# Editing a nanobody against the acetylase RimI

A binder to this site had to cover greasy side chains without stranding the charged ones beside them. Burying hydrocarbon is generally favorable, but taking water away from a charge is costly unless a polar partner replaces it. The target was the ribosomal protein S18 acetylase RimI from Actinopolymorpha, possibly a single domain of it, and the binder was a nanobody (VHH).

Target sequence: MRVVIHVRRYQASDRPQIRTLHDRVWPPWHKGPEPPGWFTDLERIEECYLAFWVAVEERDGSEVLVGMVGADLPGADVPPHLVEGRAKLAHLSRMRIAPECRRQGVGARLCGTLVDWAAANELEAVVTNTPSNNPPARSLYRKVGFTEVGTTVVGPAELMWFDLPFQGGVRTL

Starting nanobody: QVQLQESGGGLVQAGGSLRLSCAVSGITFSNYFMYWYRQAPGKQRELVAIITPDRSTYYADSAKGRFTISRDNTKNTVYLQMDNLKPEDTAVYYCNALRQDDNYWGQGTQVTVSS

A model of the two together, with the target as the first chain:
């Protein structure tokens, strides 16, 4: 029996497994319960995301969700320099990979699919961030073509920002 | 057959107001991110405003404080209320709908602001 992982478009029926995956892999360094309201977007994916993808594994005729990623609009926390003068822009967010499926290229396939979607829909760039102390995410984003462009501080966290332009040059902070 | 039809353009004196509409058919309108763009003669198309399915709004600097984007999901229509119009607002205004693989443009409506 061979394990096969597929990347496909999100469907509304995926919501229960999306929540389950998020709860499994919500960063363990965050002490205490999930802050109220921080991830309500995962209950409203059709309303919050330009596009959303899942990675699924076939098991006994059923799909098990093992990864996710979404493209939404840049929020107020995105540095203005990355947003100004760009008519159409996406923010890569909610990147989650089941621990048992890591190091199998699932993250690169999810990100690559999002980047290809953005190019096909004439977006000018994709931006994203991750905590500066997250080497695996930083390495992944660099491998798929993002450039590290500077940091911001949000509360106790330092975020590394990434830019992947399709038009114009990389924008450094 | 997806159609986006802009209307409400016209000629207006500086300081005046116009309300643009974009009527949408052939899609599940409530799930689409709706954009207003404009293009003046000899210039590149530029963003004016965005409204999300949940009615969050975003504005270009040139529009902030003067323009208001809104949507009526029961009428499948997005609006742009433009107040305190200036000659530099003269352009063809386009609506755009984006969701997943769907990226649809309207034909545009002319706005002309005279001094």
């Amino acid at each position: 029996m061979r394990v096969v992982i597929h990347v496909r478009r999100y469907q509304a029926s995926d919501r229960p497994q999306i929540r389950t995956l998020h709860d499994r892999v919500w960063p363990p360094w965050h002490k205490g319960p999930e802050p109220p309201g921080w991830f309500t977007d995962l209950e409203r994916i059709e309303e919050c995301y330009l596009a959303f993808w899942v990675a699924v594994e076939e098991r006994d005729g059923s799909e098990v969700l093992v990864g996710m990623v979404g493209a939404d609009l840049p929020g107020a926390d995105v540095p203005p320099h990355l947003v100004e003068g760009r008519a159409k822009l996406a923010h890569l967010s909610r990147m989650r990979i089941a621990p048992e499926c890591r190091r199998q290229g699932v993250g690169a396939r999810l990100c690559g699919t999002l980047v290809d979607w953005a190019a096909a829909n004439e977006l000018e760039a994709v931006v994203t961030n991750t905590p500066s102390n997250n080497p695996p995410a930083r390495s992944l984003y660099r491998k798929v073509g993002f450039t590290e462009v500077g940091t911001t501080v949000v509360g106790p966290a330092e975020l590394m920002w990434f830019d992947l332009p399709f038009q114009g040059g990389v924008r450094t902070l | 057959q997806v159609q986006l039809q802009e209307s409400g353009g016209g000629l207006v004196q500086a300081g005046g107001s116009l309300r643009l509409s974009c009527a949408v058919s052939g899609i599940t309108f409530s799930n689409y991110f709706m954009y207003w763009y404009r293009q003046a003669p000899g210039k590149q198309r530029e963003l004016v405003a965005i409204i999300t399915p949940d009615r969050s709004t975003y504005y270009a600097d040139s529009a902030k404080g003067r323009f208001t984007i809104s949507r009526d999901n029961t009428k499948n229509t997005v609006y742009l209320q433009m107040d305190n119009l200036k000659p530099e607002d003269t352009a063809v205004y386009y609506c755009n709908a984006l969701r997943q693989d769907d990226n649809y443009w309207g034909q545009g409506t002319q706005v002309t602001v005279s001094s």

All structures here were modeled, so every effect on binding is a prediction, not a measurement. Numbering runs sequentially along each chain and follows no antibody scheme. Each trial edited the nanobody and compared the result with the parent, meaning the best design up to that point.

## 1. Arg99Val

Arg99Val, in CDR3, ranked far worse than the parent. The arginine had only grazed the target's Glu46 and Leu50, yet the valine variant could not be placed with confidence. Such light contacts do not explain the loss, though the positive charge may have complemented the glutamate, or a branched residue may have disturbed the loop.

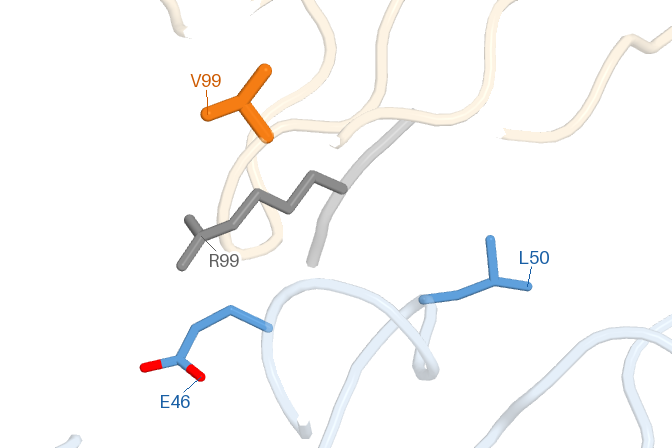
Arg99Val near Glu46 and Leu50, with the old side chain in gray, the new one in orange and target residues in blue. Here and below, any dashes link polar atoms that lie close in one sampled model; some don't hold up in repeat predictions, and the text doesn't count them.

## 2. Pro53Ala

Predicted binding was much weaker with Pro53Ala in CDR2. The proline had rested against the target's helical Glu47, and with alanine no reliable complex emerged. Because proline restricts the backbone, it may have held CDR2 in a useful shape. The edit was dropped.

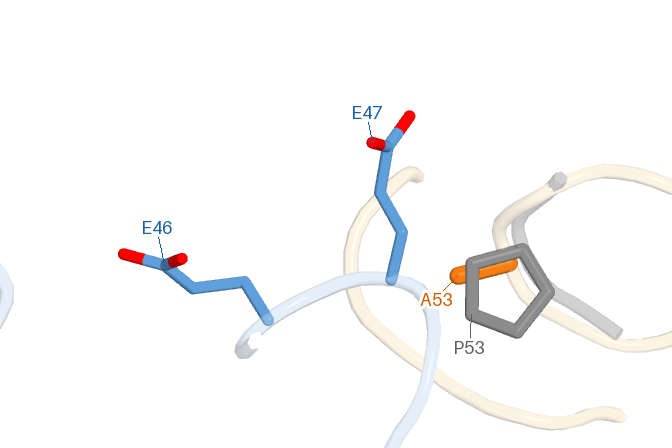
Pro53Ala beside the target's Glu46 and Glu47.

## 3. Asn96Glu

Asn96Glu, at the base of CDR3, also ranked far below the parent. Asparagine had hydrogen-bonded to the target's loop residue Lys88. Glutamate could in principle form a salt bridge there, but the model found no convincing arrangement. Side-chain size and geometry perhaps mattered more than opposite charge.

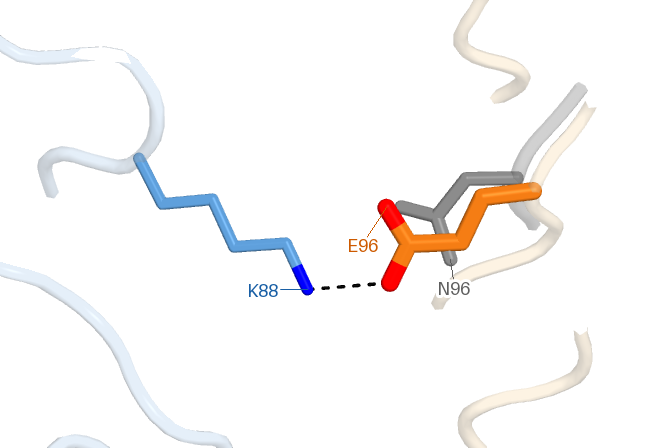
Asn96Glu with the target's Lys88.

## 4. Gln100Asp

With Gln100Asp in CDR3, predicted binding became much stronger. Glutamine had touched the target's Ala51, while its backbone hydrogen-bonded to the backbone of Leu50 and to Trp117. Aspartate gave up the Ala51 contact, kept both bonds and added a salt bridge to the target's Arg9. Elsewhere, the binder's Arg99 settled against the target's Glu46, and the binder's Asn103 bonded to the target's Glu122.

The shorter side chain plausibly put a polar group where Arg9 could use it without disturbing the backbone pairing. This design became the parent.

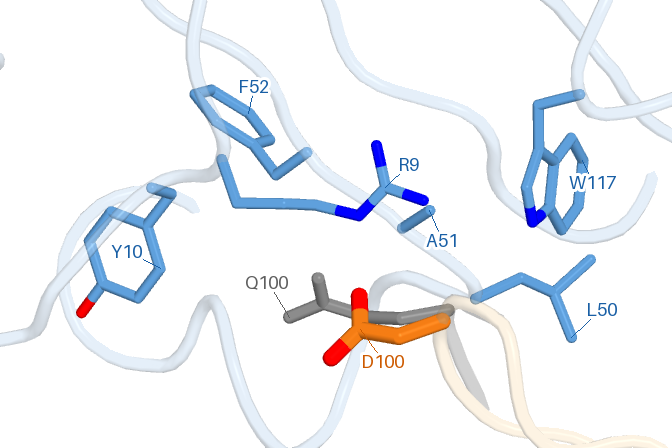
Gln100Asp among the target's Arg9, Tyr10, Leu50, Ala51, Phe52 and Trp117.

## 5. Phe33Ile

The CDR1 edit Phe33Ile ranked far worse. Phenylalanine had lain across the target's Cys48, Tyr49, Leu50 and Leu73, whereas isoleucine left the binding mode uncertain. A smaller, branched side chain probably could not cover this hydrophobic patch as a flat ring did.

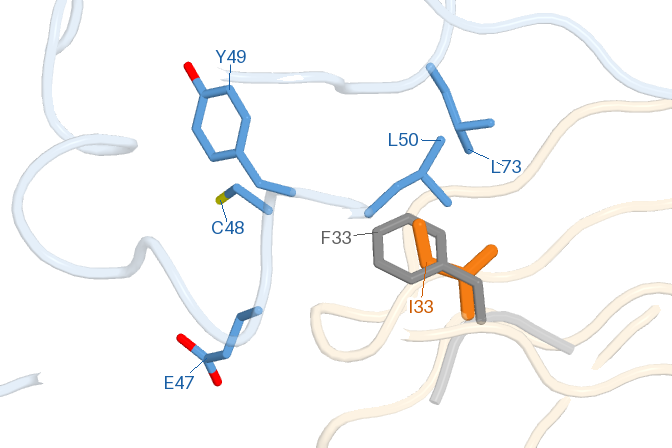
Phe33Ile facing the target's Glu47, Cys48, Tyr49, Leu50 and Leu73.

## 6. Asp54Phe

Asp54Phe in CDR2 greatly weakened predicted binding. Aspartate had formed a salt bridge with the target's Arg44, and the ring instead leaned on Arg44, Glu47 and Cys48. Touching more residues did not help, presumably because hydrocarbon now covered charged groups and the arginine had lost its partner. The parent kept Asp54.

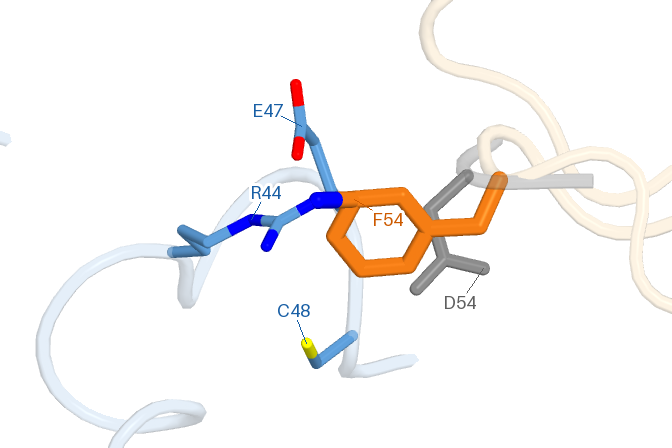
Asp54Phe next to the target's Arg44, Glu47 and Cys48.

## 7. Phe33Leu

Phe33Leu, in CDR1, ranked far behind the parent. Without the ring that had spanned the target's Cys48, Tyr49, Leu50 and Leu73, no dependable complex was predicted. Leucine branches farther from the backbone than isoleucine, so their shared result suggested that the missing aromatic surface was the problem.

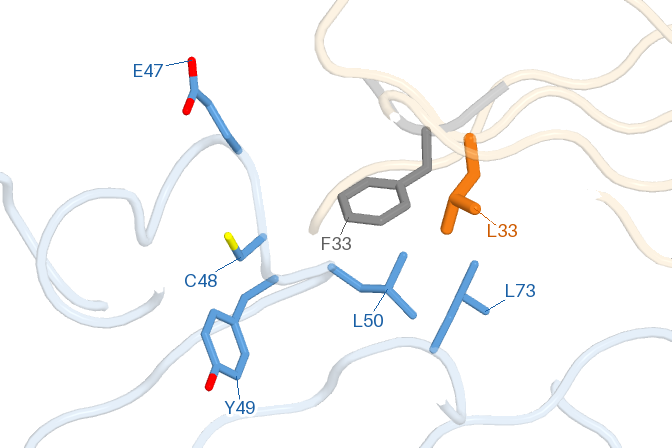
Phe33Leu opposite the target's Glu47, Cys48, Tyr49, Leu50 and Leu73.

## 8. Tyr35Asn

Predicted binding fell steeply with Tyr35Asn in CDR1. Tyrosine had pressed against the target's Lys88, and the asparagine variant had no well-defined placement. An aromatic face can support a lysine's long hydrocarbon stem, a job for which a short amide was probably too small.

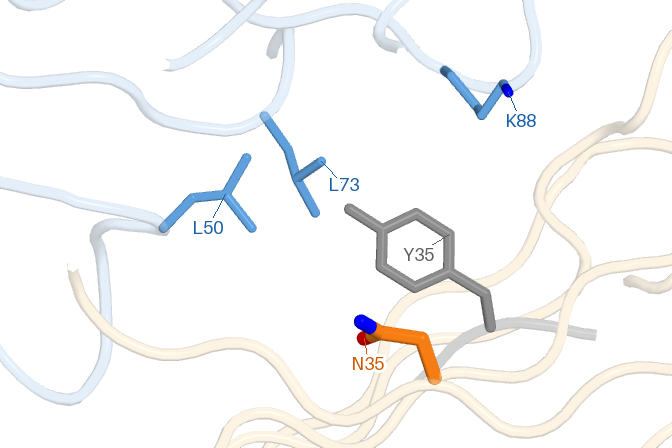
Tyr35Asn near the target's Leu50, Leu73 and Lys88.

## 9. Leu98Phe

Leu98Phe in CDR3 ranked better than the parent. Leucine had touched the target's Leu50 and Asn121. Phenylalanine kept both and also reached Lys88, Trp117 and Leu123, while the binder's Asn103 switched its hydrogen bond from the target's Glu122 to Lys88.

The larger ring appeared to fill a mostly hydrophobic space between the target's strand, helix and loops, although the new hydrogen bond may have contributed. This design, carrying Leu98Phe/Gln100Asp, became the parent.

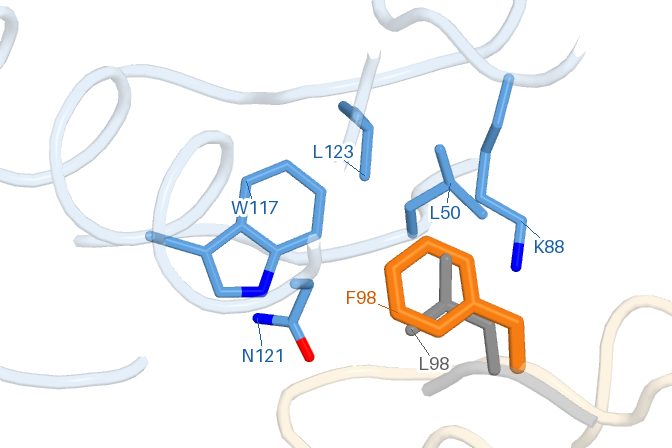
Leu98Phe among the target's Leu50, Lys88, Trp117, Asn121 and Leu123.

## 10. Asp100Asn

Asp100Asn left predicted binding essentially unchanged. The salt bridge from this CDR3 residue to the target's Arg9 became a hydrogen bond, and the backbone bonds to the target's Leu50 and Trp117 survived. This suggested that the earlier gain over glutamine owed more to a short polar side chain than to a full negative charge. The parent retained aspartate.

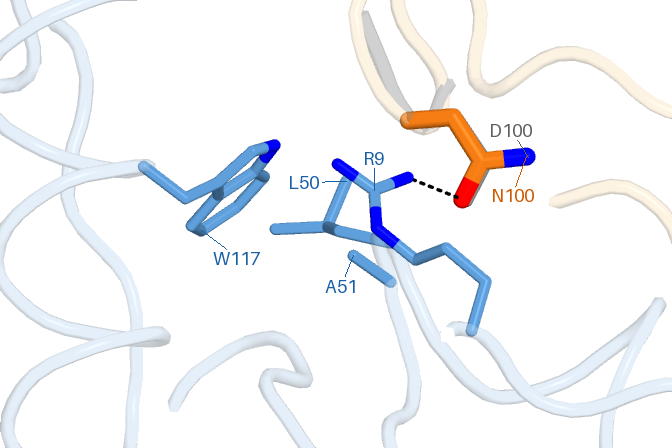
Asp100Asn with the target's Arg9, Leu50, Ala51 and Trp117.

## 11. Tyr35Val

The CDR1 variant Tyr35Val ranked far worse. It removed the ring that lay along the target's Lys88, and the model could no longer settle on a complex. Small polar and small hydrophobic replacements had now fared alike, pointing to tyrosine's size or aromatic character.

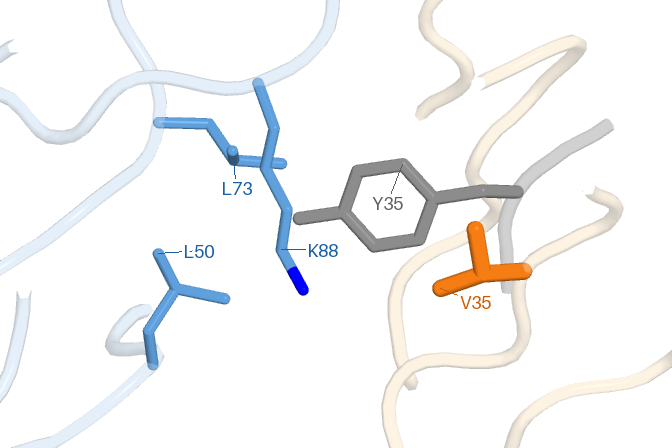
Tyr35Val beside the target's Leu50, Leu73 and Lys88.

## 12. Tyr58Arg

Tyr58Arg, in CDR2, ranked about level with the parent. Tyrosine had contacted the target's Leu73, whereas arginine hydrogen-bonded to the backbone of neighboring Pro74. One interaction seemed to compensate for the other along this target loop. Tyr58 stayed.

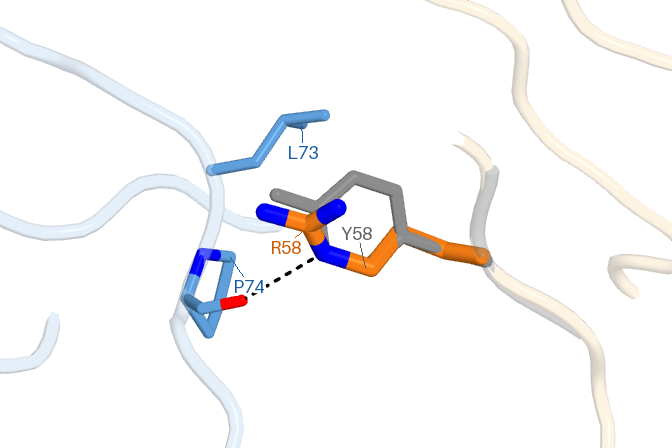
Tyr58Arg by the target's Leu73 and Pro74.

## 13. Phe33Tyr

Predicted binding was weaker with Phe33Tyr in CDR1. In this parent, phenylalanine touched the target's Tyr49, Leu50 and Leu73. Tyrosine preserved those contacts and added hydrogen bonds to the backbone of Cys48 and Tyr49, so the contacts alone did not explain the decline.

The new bonds may not have repaid the cost of dehydrating and accommodating the hydroxyl. The loss was milder than with isoleucine or leucine, consistent with a preference for a ring, but the edit was discarded.

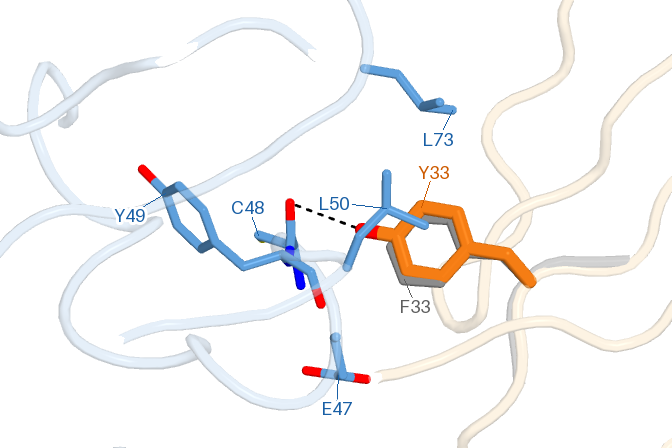
Phe33Tyr against the target's Glu47, Cys48, Tyr49, Leu50 and Leu73.

## 14. Ile50Leu

Ile50Leu in the binder's CDR2 ranked worse. Both side chains touched the target's Leu73, leaving no obvious lost contact to blame. Isoleucine's branching may have fitted that surface better or steadied the binder's own backbone, and it was retained.

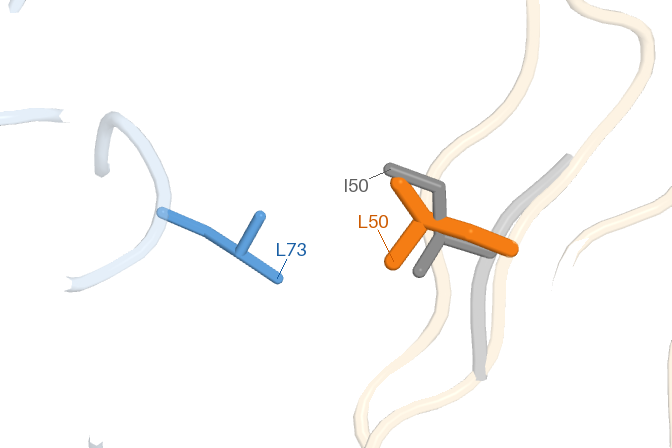
The binder's Ile50Leu edit beside the target's Leu73.

## 15. Asn96Val

Asn96Val, in CDR3, made predicted binding much weaker. Valine could not replace asparagine's hydrogen bond to the target's Lys88, and the resulting complex was too uncertain to interpret. Considered alongside glutamate, this suggested that the position needed both compactness and polarity.

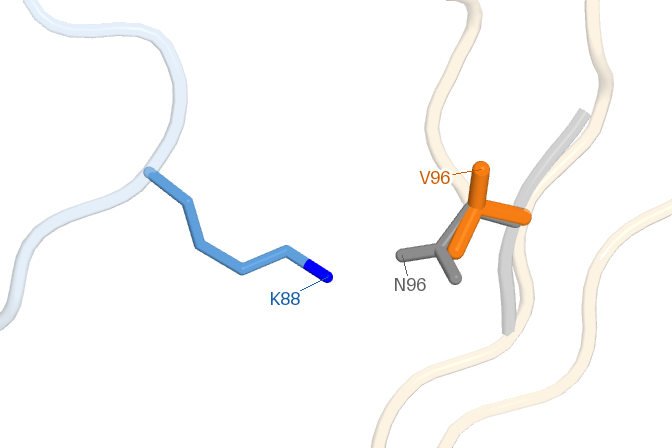
Asn96Val, overlaid on the parent's pose, with the target's Lys88.

## 16. Asn96Trp

Asn96Trp ranked far below the parent. Tryptophan lay against the target's Lys88 in place of asparagine's hydrogen bond, and the binder's Tyr35, Phe98 and Asn103 all lost their contacts with that lysine. A new bond from the binder's Asp101 to the target's Asn121 did not make up the difference. The bulky ring apparently disrupted an arrangement that several residues shared, and Asn96 remained.

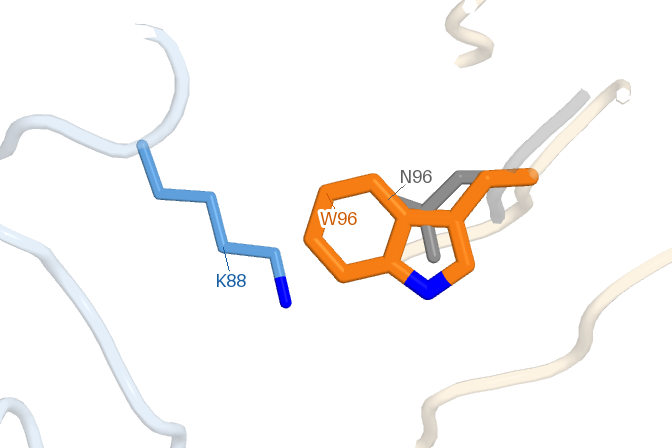
Asn96Trp alongside the target's Lys88.

## The resulting design

The best design overall carried Leu98Phe/Gln100Asp. It ranked far better than the starting nanobody, and its interface was predicted with confidence.

Final nanobody: QVQLQESGGGLVQAGGSLRLSCAVSGITFSNYFMYWYRQAPGKQRELVAIITPDRSTYYADSAKGRFTISRDNTKNTVYLQMDNLKPEDTAVYYCNAFRDDDNYWGQGTQVTVSS

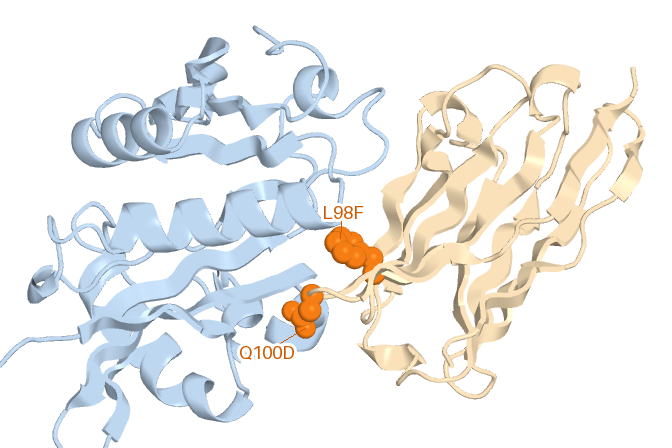
The final complex, with the target in pale blue, the binder in pale orange and the side chains that differ from the start as orange spheres.

## What this target wants from a binder

The predictions favored phenylalanine at two binder positions: 33, over the target's Tyr49, Leu50 and Leu73, and 98, reaching Leu50, Trp117 and Leu123. Around the target's Lys88, they favored the binder's Tyr35 ring together with the compact amide of Asn96. Binder position 100 suited a short polar residue, aspartate or asparagine, that engaged the target's Arg9 while its backbone paired with the target's Leu50.

They also favored keeping the binder's Asp54 opposite the target's Arg44, along with the binder's Ile50, Pro53 and Arg99, although each faced only one alternative. Position 58 accepted tyrosine or arginine. The binder's Tyr37, Leu47, Asp101 and Asn103 made contacts but went untested, as did its Asp61, which sat near the like charge of the target's Glu84.

The changes to avoid, by these predictions, were shrinking the rings at binder positions 33 and 35, adding a hydroxyl at 33, trading the salt bridge at 54 for hydrophobic bulk, and making position 96 larger or nonpolar. Extra contacts were no guarantee of a better rank, and the favored side chains appeared to match both the space and the polarity of the surface they met.